Interviewer: We start with a 63-residue minibinder against a bacterial DUF523 domain-containing protein.

The target is: MNHEPPPPAPPKILVSMCVVGHPVRYNGAAKTAAHEALERWQREGRLVAVCPELAGGLGVPRPPAEIAGGASGQQVLSGHARIVDVNGTDVTTPFVAGAQTALALAQAHDCRFAILADGSPSCGSTFIYDGSFENRRHAGAGVTAALLRAHGIEVFADTEIDALDARLRQASQAG

The starting design is: RPMTLKERVSLMEGFTELINNGASLEEAKAIIKRLRDKGFYEAVEQFKEFAKRYVENPELIEQ

Folding the sequences together gives this model.
């Protein structure tokens, strides 16, 4: 009884629902805006979808929120910054809970990579807003992106899908 | 009441399943039953509010 080991299961990719999140009760017609690699990964059964803000108990619709004081998600996770919505309400606790849920989901499905929508106080990975609510942005990460990165998950923005595709090919060659 | 982490993860898996499987009322009700059978009652309420945005005849979710 000699046989080759089964091929490893393709790695799963955590994806924010807004990257793939068009209404699903109609078909996949919104896929014309989707990247070819994203469509391929979906066909391969590799996508695990999450919305950290919903996971943390925030509603839809919800007031926009920013990390206060020009800070970033790492400072929020360490307790040195807050997330505040446009009405002045501190929403740090639900955002952190959502980040923790995204991490747990990624670990449950062995996601080593994530694609997240950029710019949000949760999922932003290359830029976020500075807390002024005046469309002023800075380089930095939201709480979910920061938490995932702290646990060794590589996070890519929705504008970086080609870079992730290249990175996945590199990971297969190294393994 | 705040959800436990396990309950929040199950909620997200439910959202993913609904979206990926065409967002039918029947699928939504199956997910609700599964969450309720696990005792994840806050997740049931959160899932109902989410699913109303995606299913036909969202008023029937409350039944």
């Amino acid at each position: 009884m000699n046989h080759e080991p089964p091929p490893p299961a393709p790695p799963k990719i955590l994806v924010s629902m807004c990257v793939v999140g068009h209404p699903v009760r109609y078909n996949g017609a919104a896929k014309t805006a989707a990247h070819e690699a994203l469509e391929r990964w979906q066909r391969e059964g590799r996508l695990v979808a999450v919305c950290p803000e919903l996971a943390g108990g925030l509603g839809v619709p919800r007031p926009p929120a920013e990390i206060a004081g020009g800070a970033s998600g790492q400072q929020v996770l360490s307790g040195h910054a807050r997330i505040v919505d446009v009405n002045g309400t501190d929403v740090t606790t639900p955002f952190v809970a959502g980040a923790q849920t995204a991490l747990a989901l990624a670990q449950a499905h062995d996601c080593r990579f994530a694609i997240l929508a950029d710019g949000s106080p949760s999922c932003g990975s290359t830029f976020i807003y500075d807390g002024s609510f005046e469309n002023r942005r800075h380089a930095g990460a939201g709480v979910t992106a920061a938490l995932l990165r702290a646990h060794g998950i590589e996070v890519f923005a929705d504008t970086e899908i080609d870079a992730l595709d290249a990175r996945l090919r590199q990971a297969s060659q190294a393994g | 009441r705040p959800m436990t982490l396990k309950e929040r993860v199950s909620l997200m898996e439910g959202f993913t399943e609904l979206i990926n499987n065409g967002a039918s009322l029947e699928e939504a009700k199956a997910i609700i039953k599964r969450l309720r059978d696990k005792g994840f009652y806050e997740a049931v309420e959160q899932f109902k509010e989410f699913a109303k945005r995606y299913v036909e005849n969202p008023e029937l979710i409350e039944q």

How does the binder sit?

Designer: Every structure here is modelled and every binding outcome predicted, not measured. On the binder's first helix, L5 and R8 rest against target T101, M12 lies among target V50, C51, A55 and L105, and F15 covers target M17 and L54. From its third helix, F50 also meets M17 and L54, while R53 and Y54 reach target loop residues V60 and P23.

Interviewer: Would swapping the starting design for the Q46→K variant improve our hit?

Designer: Yes, a predicted improvement, and it carries forward. Q46, in the binder's third helix, has no lasting contact. Lysine lies against target L54 and G57 and hydrogen-bonds to the G57 backbone, so its longer reach probably helps.

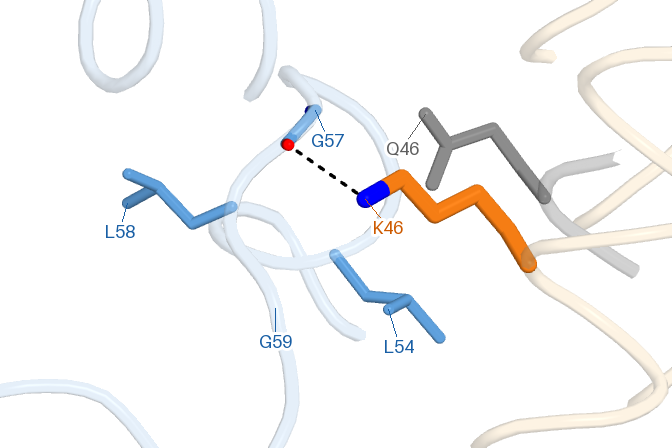
Q46→K near target L54 and G57, with the old side chain gray, the new one orange and target residues blue. In every panel, a dashed line is a polar contact in that particular model; the text counts only contacts that most of the models share.

Interviewer: Does T16→V + N20→D show enhanced affinity over the best design so far?

Designer: Yes, predicted affinity is enhanced, and both edits stay. Valine trades threonine's hydrogen bond to the target A49 backbone for nonpolar contact with A49 and M17. Binder position 20 goes from grazing target Q42 and L47 to grazing H22. The pose shifts too, bringing binder R8 onto target A97, so neither edit gets sole credit.

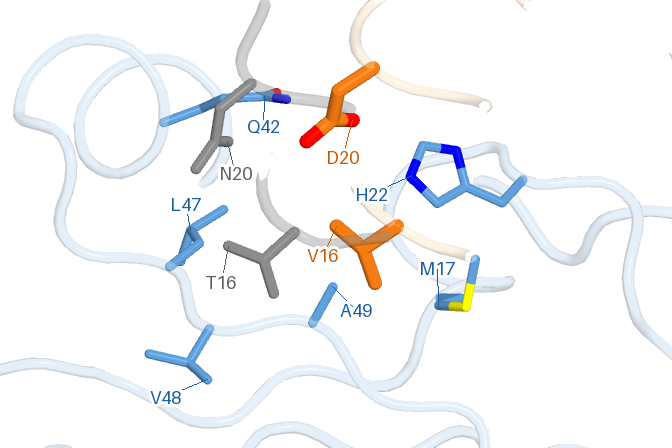
T16→V + N20→D near target M17, H22 and A49.

Interviewer: Predict the effect of L5→S + R8→F on complex formation.

Designer: It is predicted to be strongly disfavoured, with no reliable placement of the binder. Serine shortens the side chain covering target T101 and A104, and phenylalanine cannot make arginine's hydrogen bond to T101. Either could be responsible.

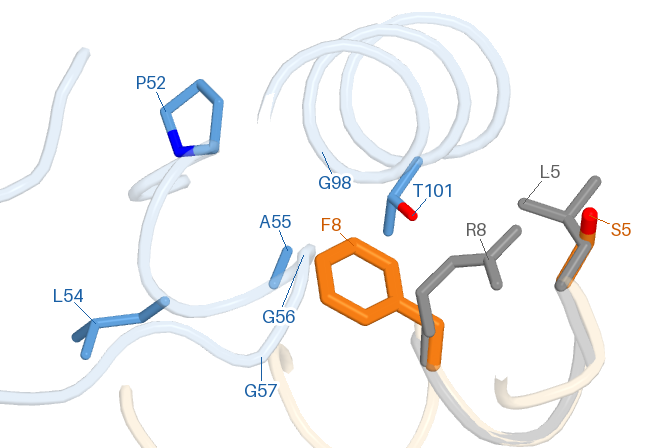
L5→S + R8→F laid onto the earlier pose, near target A55 and T101.

Interviewer: True or false: L5→F + M12→R would boost affinity.

Designer: False; predicted affinity falls sharply, and no convincing pose emerges. Arginine would put a charge among target V50, A55 and L105, where methionine fits, though the bulkier phenylalanine may also interfere.

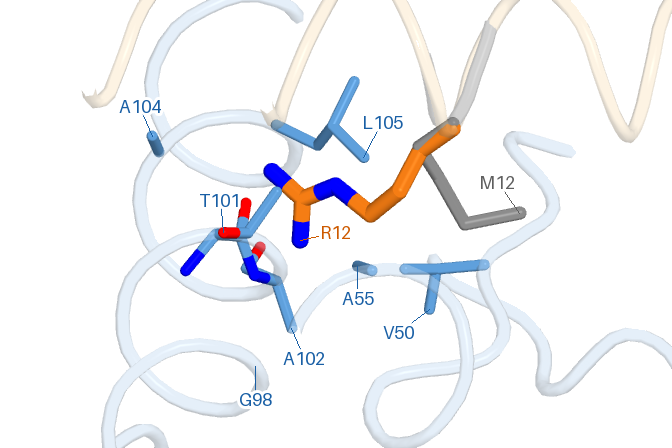
M12→R laid onto the earlier pose, near target V50, A55 and L105.

Interviewer: If F15→D were the only difference, would binding remain the same?

Designer: No, it is predicted to decrease greatly, leaving the pose uncertain. Phenylalanine rests on target L54, and a short, charged aspartate probably suits that greasy surface poorly.

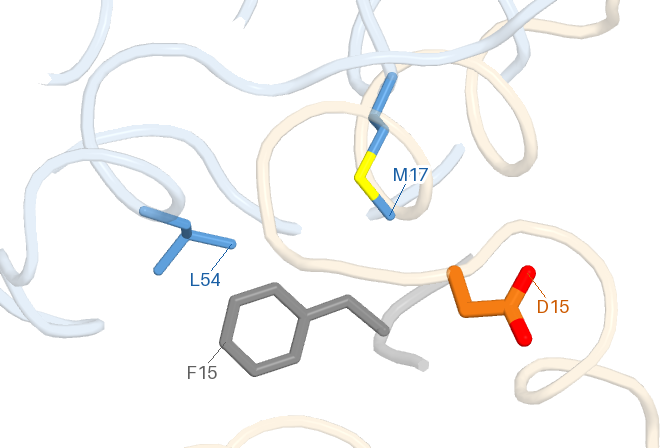
F15→D laid onto the earlier pose, near target M17 and L54.

Interviewer: Would switching to R8→S + V16→I improve our hit?

Designer: No, a large predicted setback, without a dependable pose. Serine is probably too short to replace arginine against target A97 and T101, while isoleucine might crowd target M17 and A49.

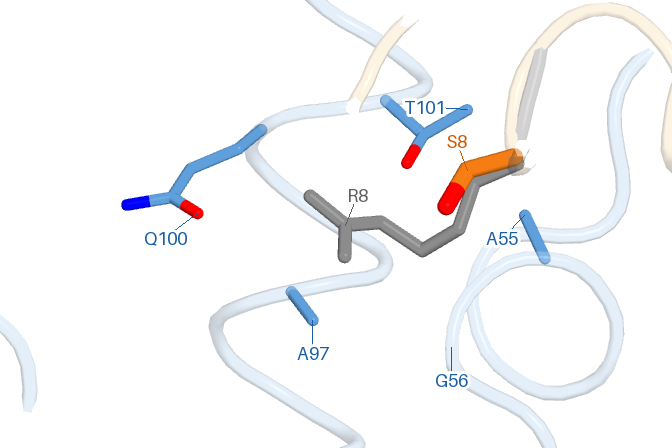
R8→S laid onto the earlier pose, near target A97 and T101.

Interviewer: Does the L11→I + I19→H variant show enhanced affinity?

Designer: No, predicted affinity is diminished. Binder position 11 loses its faint touch on target L54. Histidine keeps isoleucine's contact with target H22 and adds P23, so the contacts alone don't explain the decline.

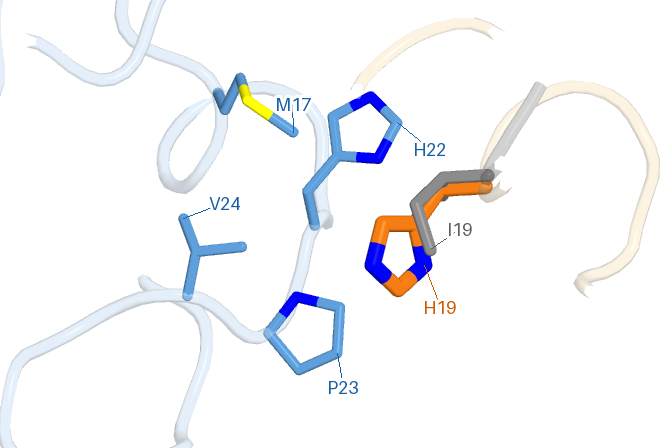
I19→H near target H22 and P23.

Interviewer: What would L5→T + I19→H do to complex formation?

Designer: It is predicted to be disfavoured. Threonine only skims the target helix that leucine sits against, and binder R8 moves its hydrogen bond from target T101 to the A55 backbone. Histidine again meets target H22 and P23. Its polarity may be a drawback in both variants, but neither isolates it.

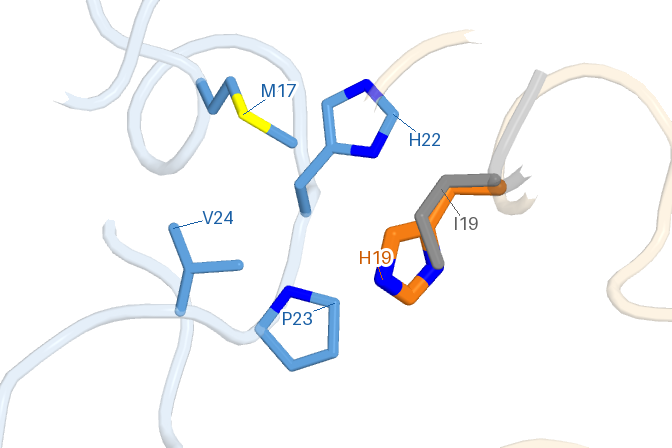
I19→H beside target M17, H22, P23 and V24.

Interviewer: True or false: F15→L + V16→T would raise affinity.

Designer: False; predicted affinity stays about level, so neither edit is kept. In a shifted pose, leucine contacts target M17 instead of L54, and threonine recovers the hydrogen bond to the target A49 backbone. Binder E13 also picks up target L105 and H109, so gains may offset losses.

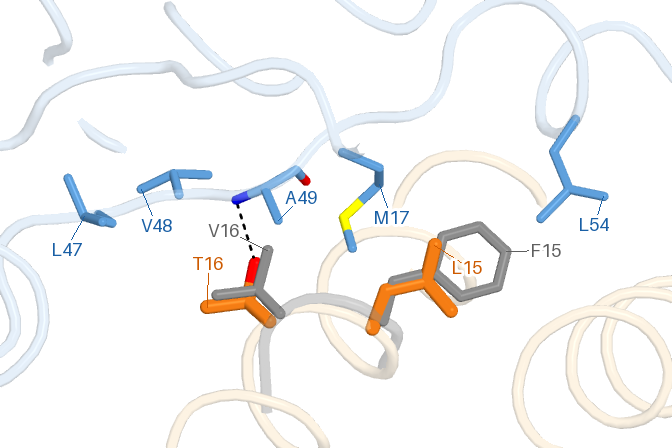
F15→L + V16→T near target M17, A49 and L54, with the old binder laid onto the new pose.

Interviewer: With R8→E + V16→W as the only differences, would binding stay the same?

Designer: No, it is expected to drop steeply, and no pose is trustworthy. Glutamate shortens the side chain facing target A97 and T101 and reverses its charge. Tryptophan may also be too large for valine's place.

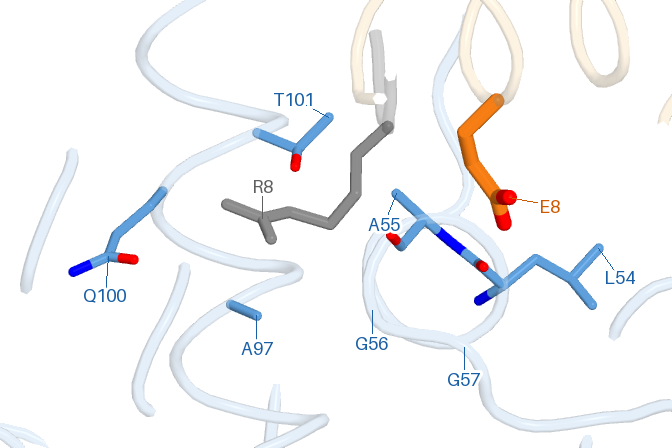
R8→E near target A97, Q100 and T101.

Interviewer: Would R8→L + F15→L improve on the best design so far?

Designer: No, a major predicted setback, with the binder's placement unresolved. Leucine cannot hydrogen-bond to target T101. Since F15→L is tolerated alongside V16→T, suspicion falls on losing binder R8, though that is an inference.

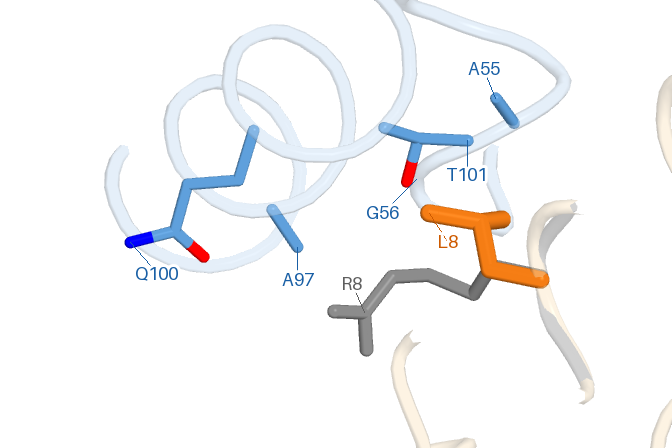
R8→L laid onto the earlier pose, near target A97 and T101.

Interviewer: Does F50→R enhance affinity?

Designer: No, computed affinity is diminished. Arginine still touches target L54 and adds hydrogen bonds to the L54 and L58 backbones, but binder M12 loses target M17 and L105. The new bonds apparently don't repay the loss of the ring and that nonpolar packing.

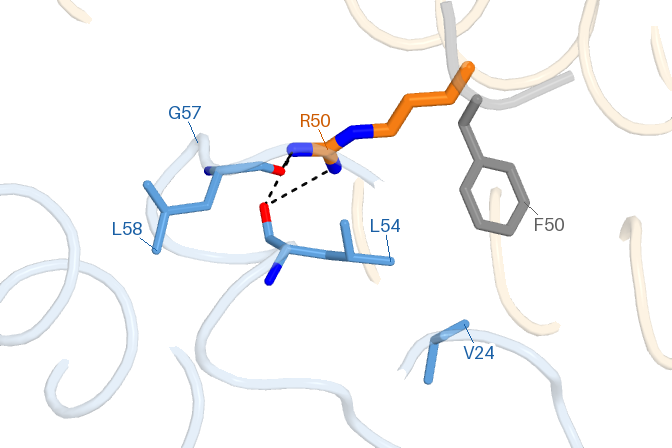
F50→R near target V24, L54 and L58.

Interviewer: Predict how F15→M affects complex formation.

Designer: It is predicted to be favoured, and the edit is kept. Methionine meets target L54 as phenylalanine does, and binder E13 regains target L105. A flexible nonpolar chain may settle more comfortably here, although the contacts change little.

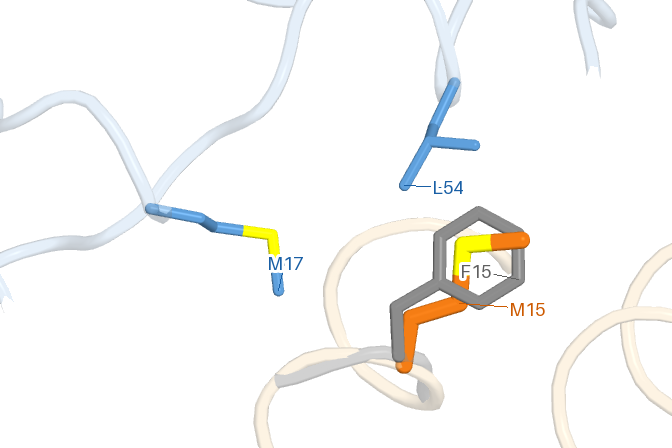
F15→M near target M17 and L54.

Interviewer: True or false: D20→Q + P58→Y would boost affinity.

Designer: False; predicted affinity stays roughly level, and the pair is left behind. Binder position 20 gives up only a glancing contact with target H22. Position 58, in the binder's fourth helix, has no stable contact with either side chain.

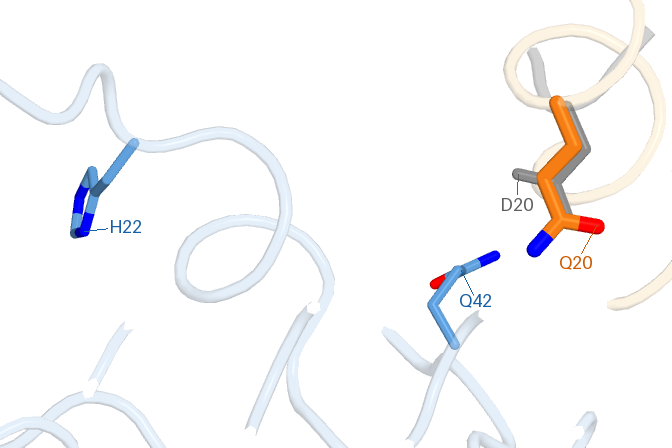
D20→Q near target H22 and Q42.

Interviewer: If L11→R were the only change, would binding remain the same?

Designer: No, it is predicted to fall sharply. Leucine just brushes target L54, whereas arginine hydrogen-bonds to the target A55 backbone. However, binder K46 loses its bond to target G57, and binder R8 and Y54 lose target A97 and P23, respectively. Accommodating a long, charged chain seems to unsettle the wider interface.

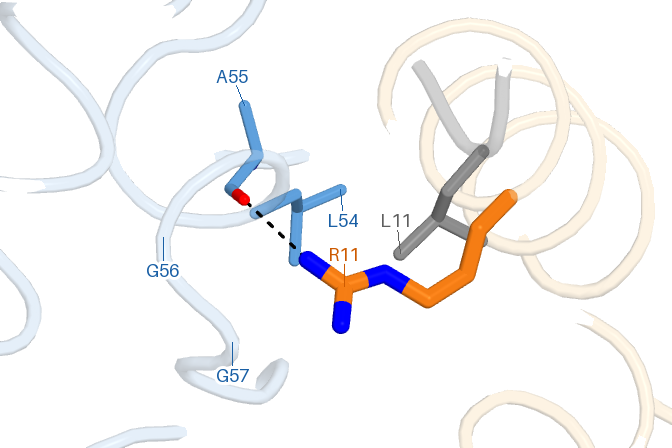
L11→R near target L54, A55 and G57.

Interviewer: Would moving to M12→I + I19→L improve our hit?

Designer: Yes, a predicted improvement, and both edits carry forward. Binder I12 keeps target M17, V50, C51 and A55 and exchanges L105 for L54, while binder L19 stays against target H22. Better shape matching is plausible, from either edit or both.

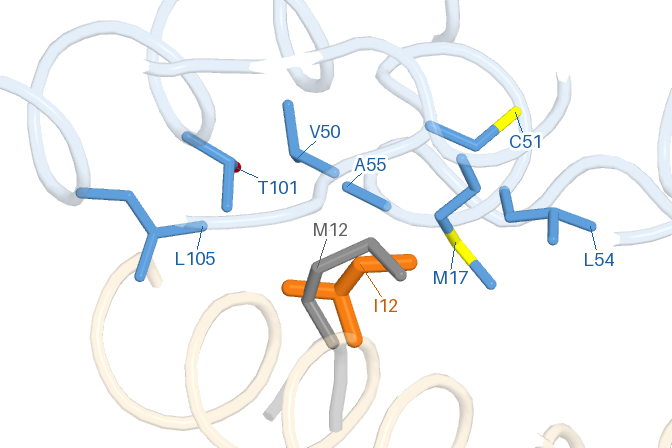
M12→I among target M17, V50, C51, L54, A55 and L105.

Interviewer: Does L19→M show enhanced affinity over the best design so far?

Designer: No, predicted affinity is comparable, so leucine stays. Methionine reaches target P23 as well as H22, but binder I12 loses target M17, perhaps cancelling the gain.

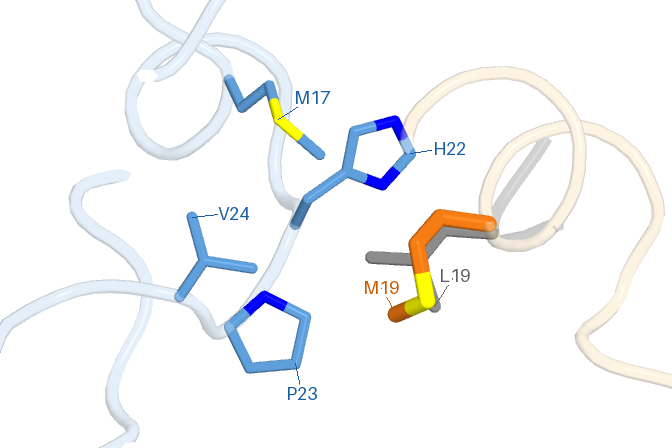
L19→M near target M17, H22 and P23.

Interviewer: Which design is best overall?

Designer: The one carrying M12→I + F15→M + T16→V + I19→L + N20→D + Q46→K. It is predicted to bind far better than the start, with a confidently modelled interface.

Its sequence is: RPMTLKERVSLIEGMVELLDNGASLEEAKAIIKRLRDKGFYEAVEKFKEFAKRYVENPELIEQ

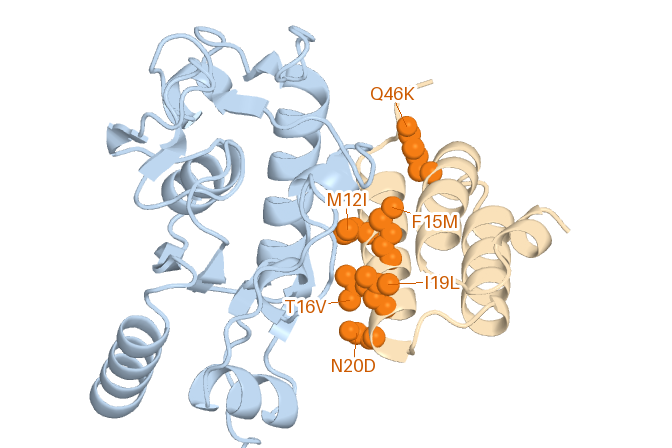
The final complex, with the target pale blue, the binder pale orange and side chains that differ from the start as orange spheres.

Interviewer: What does this target want from a binder?

Designer: The predictions favour a nonpolar face, binder I12, M15, V16 and F50, over the target patch around M17, V50 and L54. Binder L5 extends it toward target T101 and A104, and binder L19 toward target H22. Around that face they favour hydrogen bonds: binder R8 to target T101, binder K46 to the target G57 backbone and, with less evidence, binder D20 and Y54 to target H22 and the P23 backbone.

They disfavour arginine at binder positions 11 and 50 and aspartate at 15. Variants that replace binder L5 or R8, or introduce R12 or H19, also fare worse, though always with a second edit. An added hydrogen bond is not expected to help when it costs packing elsewhere.